Q: What are the molecules, and how does the starting design sit?

The target, a DUF6950 domain-containing protein from Caulobacter: MIHPLDLRVQVAEATRAAFEGHAFAWGHYDCVRLAAFAALGMGYAPRLLRGGFYRTALGARRAIRRTGFASLEAAIDDLGLPRLGWAYALPSDIVALPSGEDWPALGVVMDQNHVLAFSNVDGLCRIARPAPSDIKILWSAPPCLKQP

The starting nanobody: QVQLVESGGGLVQTGGSLRLSCAASGRTSRIHVMGWFRQAPGKEREFVSSIIVLINTTFYANSVKGRFTISRDNAKNTVYLQMNSLKAEDTAVYYCAADTGAGLLTEDEDAYDYWGQGTQVTVSS

This is the structural model for those sequences.
């Protein structure tokens, strides 16, 4: 019924409304929640959220381990989302971005040139225009067609 | 700064139906998830159903799937729980809850920071 691109745009707009302008907070406004929100809107059920509450970086790592995933990348792969090049980015796709850590930051695609992600500078969730070389992974998130 | 008021509880026969309402007031634009929980006498409060308001994604406890439906009226800031095919084990006080912190742990009562007073549902044979 809804055209796939229309759903992608609706979910991207809802993700922006939910996260833009909020300060980073582990277990609440963080990149896992940002990516999970978009995935849920596109009809996926991220097992990544089953790790429970946390309030610290260490807690976040423990939460990931409680889900059984070796990495954030593995957790996103578990959704069955194909990895594509940045040139194929569509609204509500998920991206891995540099973090300065051994696991990536996550962002959500708003349009072909922009992502929503937490800023390294002030910790606020913002629309950014990443250089293509900064996109480590793009996960394509078409509407999930699984029957409810 | 969010207030939640449940209504629609009552006495109903096994196999019957009830519709619960939860009206939200105050700073409702901060609400990301609304949920229903229930507590029977002598038991712990348990998850029933929830909805992520901006994307209308719904969740159900296994015990109520296919019988209960959560829905939302944006214009009235109201969430509904339609309960069909009621059973004796559905007897409980039903609570409405709201999450304003974006925790997205939709089944975990600790994720909800505002709670209603509850409404009694009694299912008799």
């Amino acid at each position: 019924m809804i055209h796939p691109l229309d759903l992608r745009v609706q979910v991207a707009e809802a993700t922006r409304a939910a996260f833009e302008g909020h300060a980073f907070a582990w277990g609440h406004y963080d990149c896992v929640r940002l990516a999970a929100f978009a995935a849920l809107g596109m009809g996926y059920a991220p097992r990544l959220l089953r790790g429970g509450f946390y309030r610290t970086a260490l807690g976040a790592r423990r939460a990931i381990r409680r889900t059984g995933f070796a990495s954030l990348e593995a957790a996103i792969d578990d959704l069955g989302l194909p990895r594509l090049g940045w040139a194929y980015a569509l609204p509500s796709d998920i991206v891995a971005l540099p973090s300065g850590e051994d696991w990536p930051a996550l962002g959500v695609v708003m349009d072909q040139n922009h992502v929503l992600a937490f800023s390294n500078v002030d910790g606020l969730c913002r629309i950014a225009r990443p250089a293509p070389s900064d996109i480590k992974i793009l996960w394509s998130a078409p509407p999930c067609l699984k029957q409810p | 700064q969010v207030q939640l008021v449940e209504s629609g509880g009552g006495l109903v026969q096994t196999g019957g139906s009830l519709r619960l309402s939860c009206a939200a007031s105050g700073r409702t634009s901060r609400i990301h998830v609304m949920g229903w929980f229930r507590q029977a006498p002598g038991k712990e409060r348990e998850f029933v159903s929830s909805i992520i308001v901006l994307i209308n994604t719904t969740f159900y406890a296994n015990s109520v799937k296919g019988r209960f439906t959560i829905s939302r009226d944006n214009a009235k800031n109201t969430v509904y729980l339609q309960m069909n095919s009621l059973k004796a084990e559905d007897t409980a006080v039903y609570y409405c809850a709201a999450d304003t912190g974006a925790g997205l742990l939709t089944e975990d009562e600790d994720a909800y920071d505002y709670w209603g007073q509850g409404t009694q549902v009694t299912v008799s044979s």

A: The structures are models, so every effect on binding is a prediction rather than a measurement. Numbering runs sequentially along each chain. In the binder's CDR1, His32 hydrogen-bonds to target Tyr29. In CDR2, Ile52 and Ile55 cover target Phe37 and Leu40, a hydrophobic helical patch. CDR3 hydrogen-bonds through its backbone to target His28 and Arg33, sets Leu104 against target Arg33 and Phe37, and reaches target Phe53. Each step is compared with the reference, the best design so far.

Q: With serine in place of the binder's Gly103, which binds more strongly, variant or reference?

A: The variant is predicted to, and becomes the reference. Position 103 keeps its backbone hydrogen bond to target Arg33, while binder Leu104 gains contact with target Leu49. Serine, being less flexible than glycine, may steady CDR3.

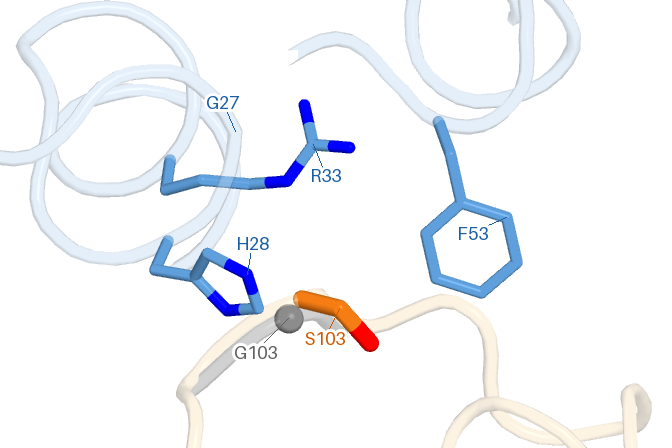
Serine in place of Gly103 near target His28, Arg33 and Phe53, with old side chains gray, new ones orange and target residues blue. Here and below, any dashes link polar atoms that lie close in one sampled model; the description keeps to bonds found in a majority of the models.

Q: Does valine in place of Asp110 compromise recognition?

A: No, predicted recognition is unaffected, and the reference stands. Both side chains lie against target Phe53, so this CDR3 contact apparently needs no charge.

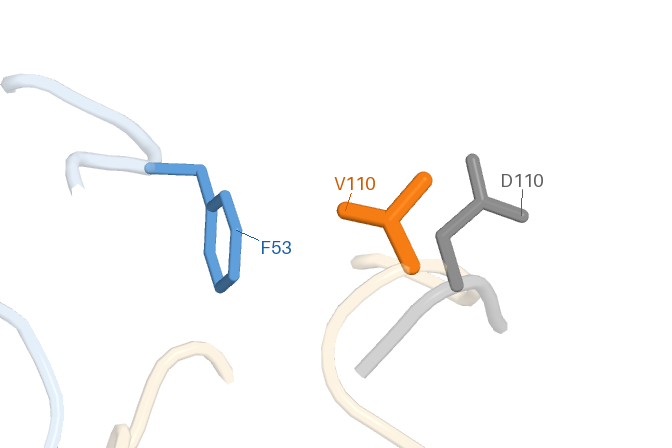
Valine in place of Asp110, beside target Phe53.

Q: True or false: serine in place of Ala111 would outperform the reference.

A: False, they are predicted to tie, so alanine stays. Serine has no lasting contact with the target, suggesting that alanine's touch on target Phe53 contributes little.

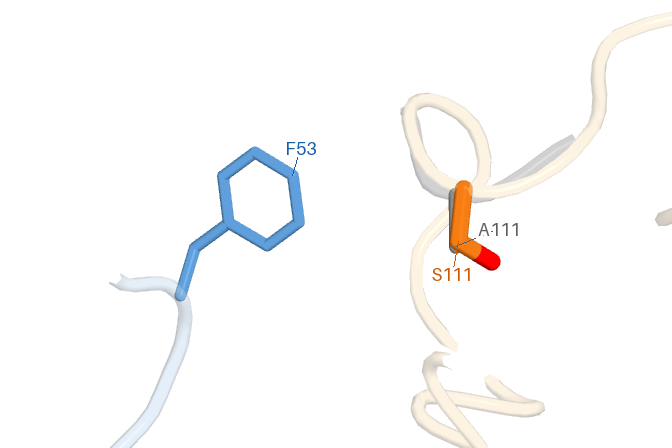
Serine in place of Ala111, with target Phe53.

Q: How does histidine in place of Leu104 rank?

A: The reference is predicted to bind far more strongly, and is kept. Leucine nestles among target Arg33, Ala36, Phe37 and Leu49, whereas histidine retains only Arg33. Binder Asp110 and Ala111 also leave target Phe53. A polar ring probably suits this largely greasy hollow poorly.

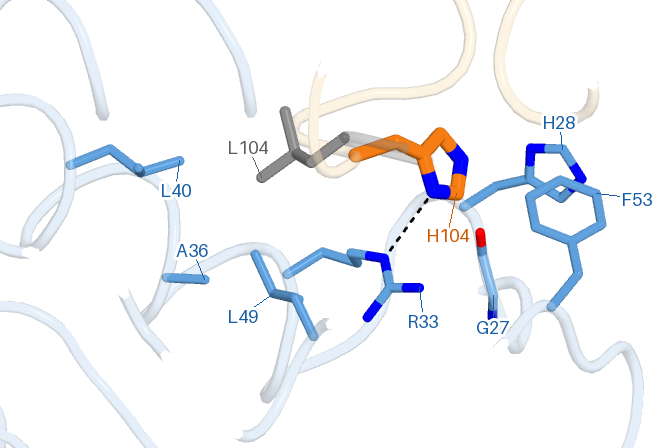
Histidine in place of Leu104, near target Arg33, Ala36 and Leu49.

Q: Is recognition compromised by methionine in place of Ile55, glutamine in place of Ala102 and valine in place of Ala111 together?

A: Yes, severely in the prediction, and all are dropped. Methionine and valine keep their predecessors' partners, and glutamine extends from target Tyr29 to Phe19 and Phe37. However, binder His32 no longer rests against target Ala18 and Tyr29, and binder Thr57 loses a hydrogen bond to the backbone of target Leu40. Added bulk may displace neighbors, but no single substitution can be blamed.

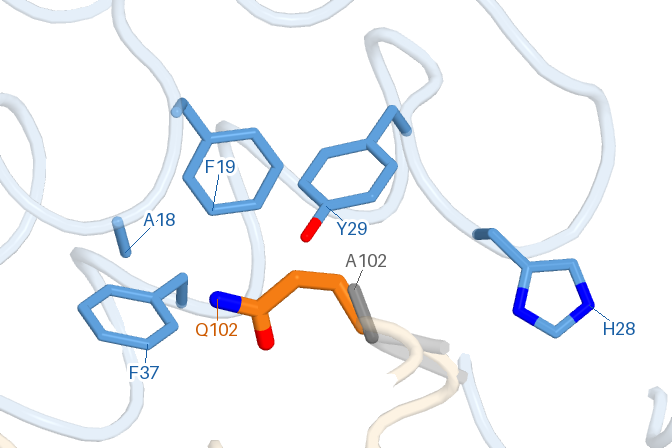
Glutamine in place of Ala102, near target Phe19, Tyr29 and Phe37.

Q: True or false: serine in place of Thr100 would beat the reference.

A: False, a tie is expected, and threonine stays. Either residue only grazes target Tyr29. Binder Ala102 gains target Phe19, while binder His32 loosens against target Tyr29 and binder Gly101 loses its bond to target His28, with no evident net effect.

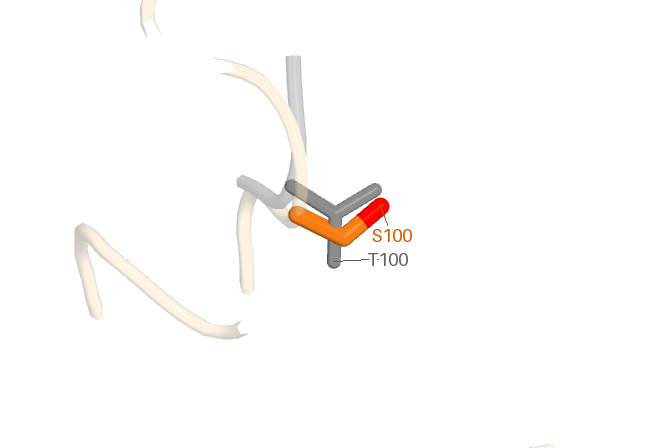
Serine in place of Thr100, with no target residue close enough to draw.

Q: Which binds more strongly, the reference or glutamate in place of Asp110?

A: Neither; they look equivalent in the prediction, so aspartate remains. The longer acid still meets target Phe53, as valine does, suggesting a tolerant position.

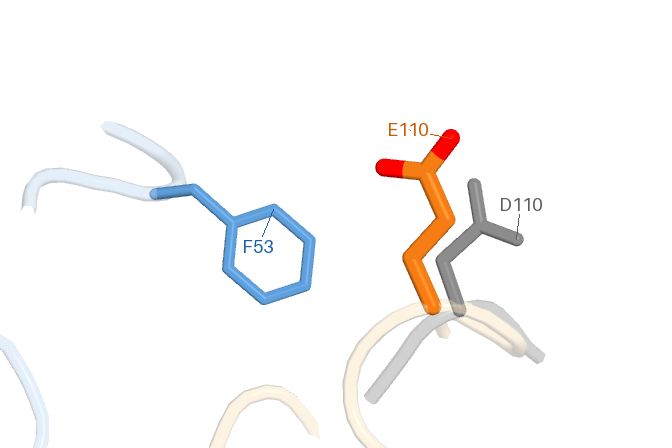
Glutamate in place of Asp110, beside target Phe53.

Q: Does tryptophan in place of Ala111 compromise recognition?

A: Yes, predicted recognition falls sharply, and alanine is retained. Tryptophan reaches beyond target Phe53 to target His28 and Arg55, but binder Asp110 loses that phenylalanine. Since little serine is tolerated here, the large ring may disturb how CDR3 sits despite touching more.

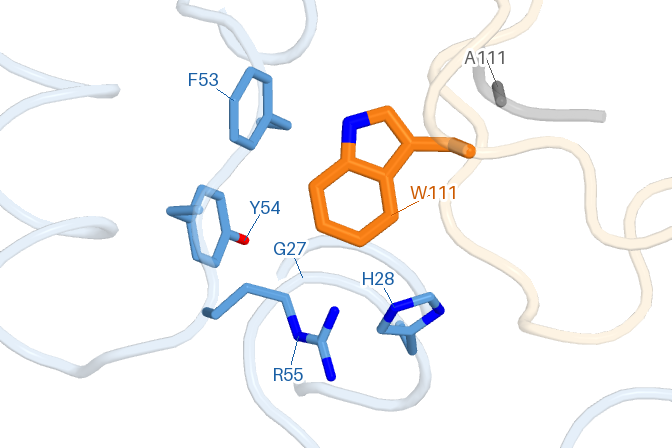
Tryptophan in place of Ala111, near target His28, Phe53 and Arg55.

Q: True or false: leucine in place of Ile52 would outperform the reference.

A: False, it is predicted to underperform and is discarded. In the reference, isoleucine leans on target Phe37; leucine meets target Leu40 instead. With hydrophobicity so similar, shape and the lost Phe37 contact are the likely explanation.

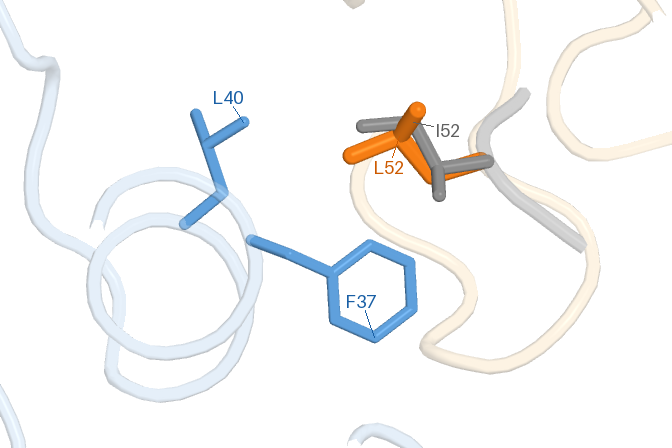
Leucine in place of Ile52, with target Phe37 and Leu40.

Q: Where does asparagine in place of Leu105 rank?

A: It is predicted to match the reference, which stays. Leucine lies against target Gly52 and Phe53. Asparagine keeps Phe53 and hydrogen-bonds to target Arg33 and the backbone of target Leu49, perhaps offsetting the lost nonpolar contact.

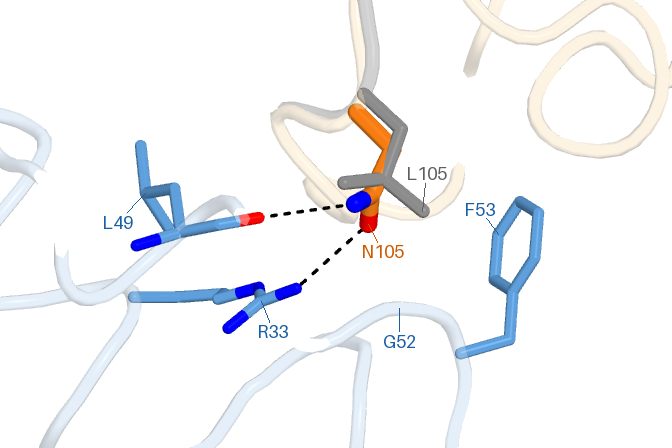
Asparagine in place of Leu105, among target Arg33, Leu49, Gly52 and Phe53.

Q: Does recognition suffer with phenylalanine in place of Ile52, leucine in place of Ile55 and arginine in place of Thr57 together?

A: No, predicted recognition improves, and this becomes the reference. Phenylalanine spans target Phe37 and Leu40, while leucine preserves contact with both and with target Gly41. Threonine bonds only to the backbone of target Leu40; arginine's long, donor-rich side chain also reaches the backbone of target Gly43 and Tyr44. Binder Leu54 and Leu104 lose target Ala17 and Leu49, respectively. Fuller coverage and extra hydrogen bonds could both help, but the credit cannot be divided.

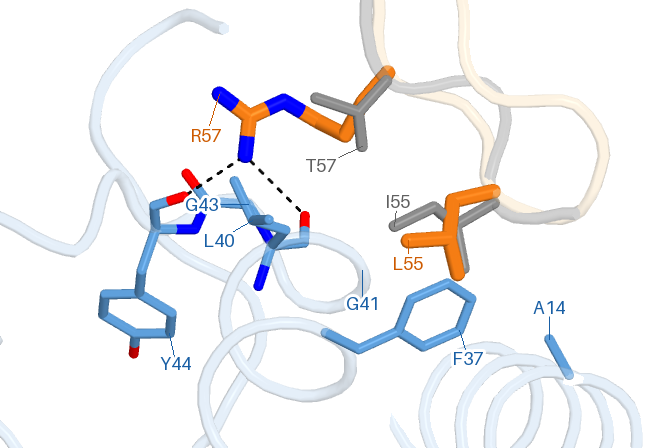
Leucine in place of Ile55 and arginine in place of Thr57, near target Phe37, Leu40, Gly43 and Tyr44.

Q: True or false: valine in place of Leu105 would surpass the reference.

A: False, the prediction is a tie, and leucine stays. Leucine now touches target Leu49, Gly52 and Phe53, while the shorter valine merely brushes target Arg33 and Leu49. As asparagine also ties, this side chain seems to matter less than its contacts imply.

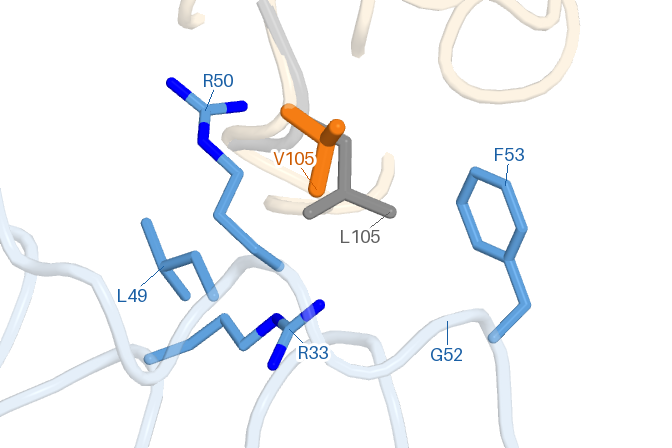
Valine in place of Leu105, near target Arg33, Leu49 and Phe53.

Q: How does threonine in place of Gly101 compare with the reference?

A: The variant appears stronger in the prediction and takes over as the reference. Glycine offers target His28 only a backbone hydrogen bond. Threonine keeps it, adds a side-chain hydrogen bond and rests against the histidine, which plausibly outweighs binder Leu104 losing target Ala36.

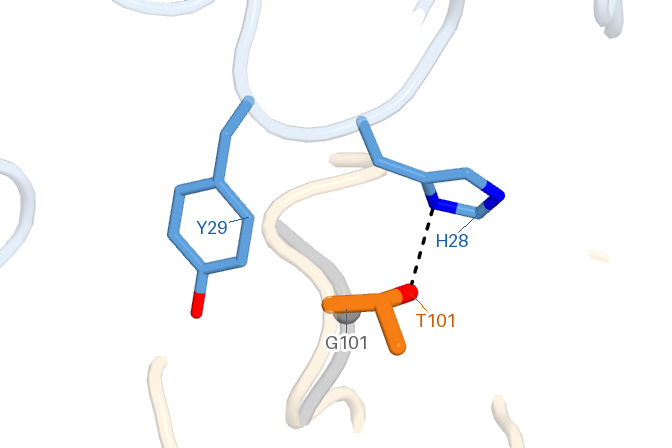
Threonine in place of Gly101, beside target His28 and Tyr29.

Q: Is recognition compromised by serine in place of Leu54, isoleucine in place of Thr100 and leucine in place of Ser103 together?

A: Yes, the predicted loss is large, and none is kept. Leu54 sits against target Ala14, which serine hardly reaches. Positions 100 and 103 keep their backbone bonds to target Tyr29 and Arg33, and the new leucine adds target His28 and Phe53, but binder Ala102 loses target Phe19. Lost hydrophobic contact or crowding in CDR3 could be responsible; this step cannot separate them.

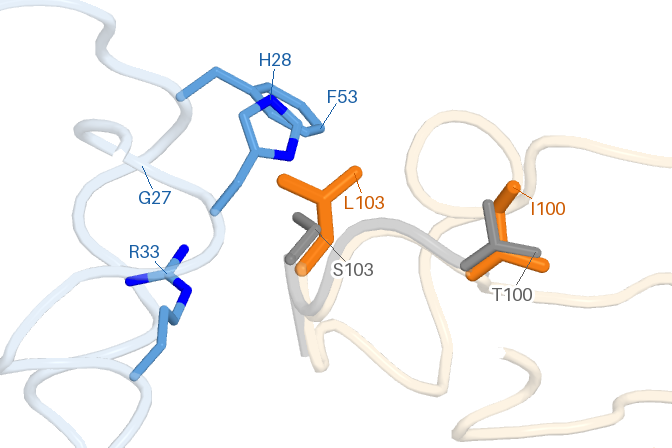
Leucine in place of Ser103 and isoleucine in place of Thr100, near target His28, Arg33 and Phe53.

Q: True or false: lysine in place of Leu55 would outperform the reference.

A: False, it is expected to underperform, so leucine stays. Lysine abandons target Phe37, Leu40 and Gly41 to touch target Leu7 and hydrogen-bond to target Gln10. Binder His32 and Leu54 move onto target Phe37, apparently without compensating. The charged side chain probably suits that nonpolar patch badly.

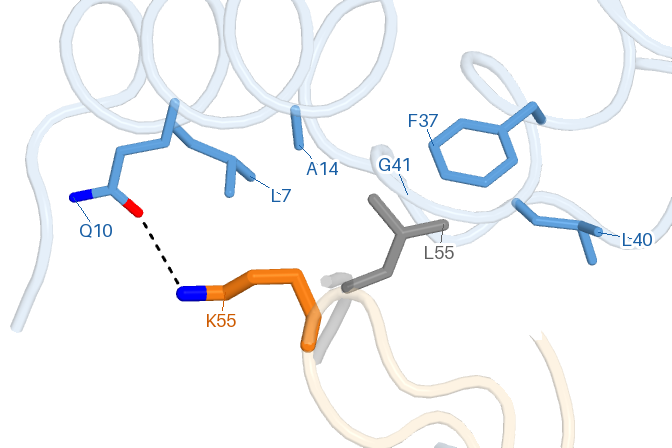
Lysine in place of Leu55, with target Leu7, Gln10, Phe37 and Leu40.

Q: Which design is best overall?

A: The one carrying Phe52, Leu55, Arg57, Thr101 and Ser103. It is predicted to bind far better than the start, with a confidently modeled interface.

Its sequence: QVQLVESGGGLVQTGGSLRLSCAASGRTSRIHVMGWFRQAPGKEREFVSSIFVLLNRTFYANSVKGRFTISRDNAKNTVYLQMNSLKAEDTAVYYCAADTTASLLTEDEDAYDYWGQGTQVTVSS

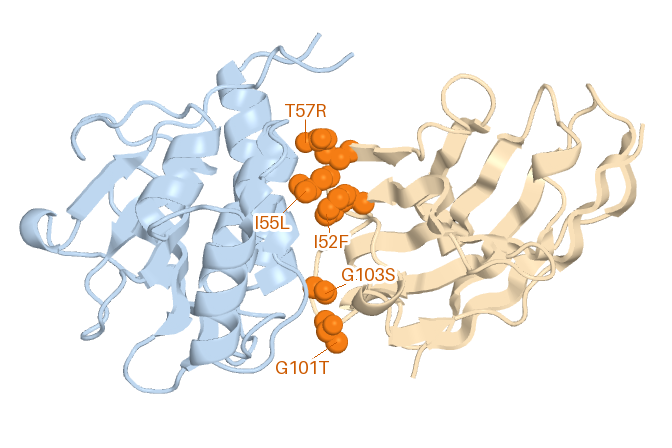
The final complex, with the target pale blue, the binder pale orange and side chains that differ from the start as orange spheres.

Q: What does this target want from a binder?

A: The predictions favor hydrophobic side chains at binder positions 52, 55 and 104, covering the patch around target Phe37 and Leu40. Phe52 and Leu55 are favored as a set with Arg57, which bonds to the neighboring target backbone. In CDR3, they favor small hydroxyl-bearing residues: threonine at 101 to engage target His28, and serine at 103, whose backbone holds target Arg33. Binder positions 105 and 110, near target Phe53, appear tolerant.

They disfavor histidine at binder position 104, lysine at 55, leucine at 52 and tryptophan at 111. Extra contacts alone are a poor guide, especially when they come at the expense of existing ones.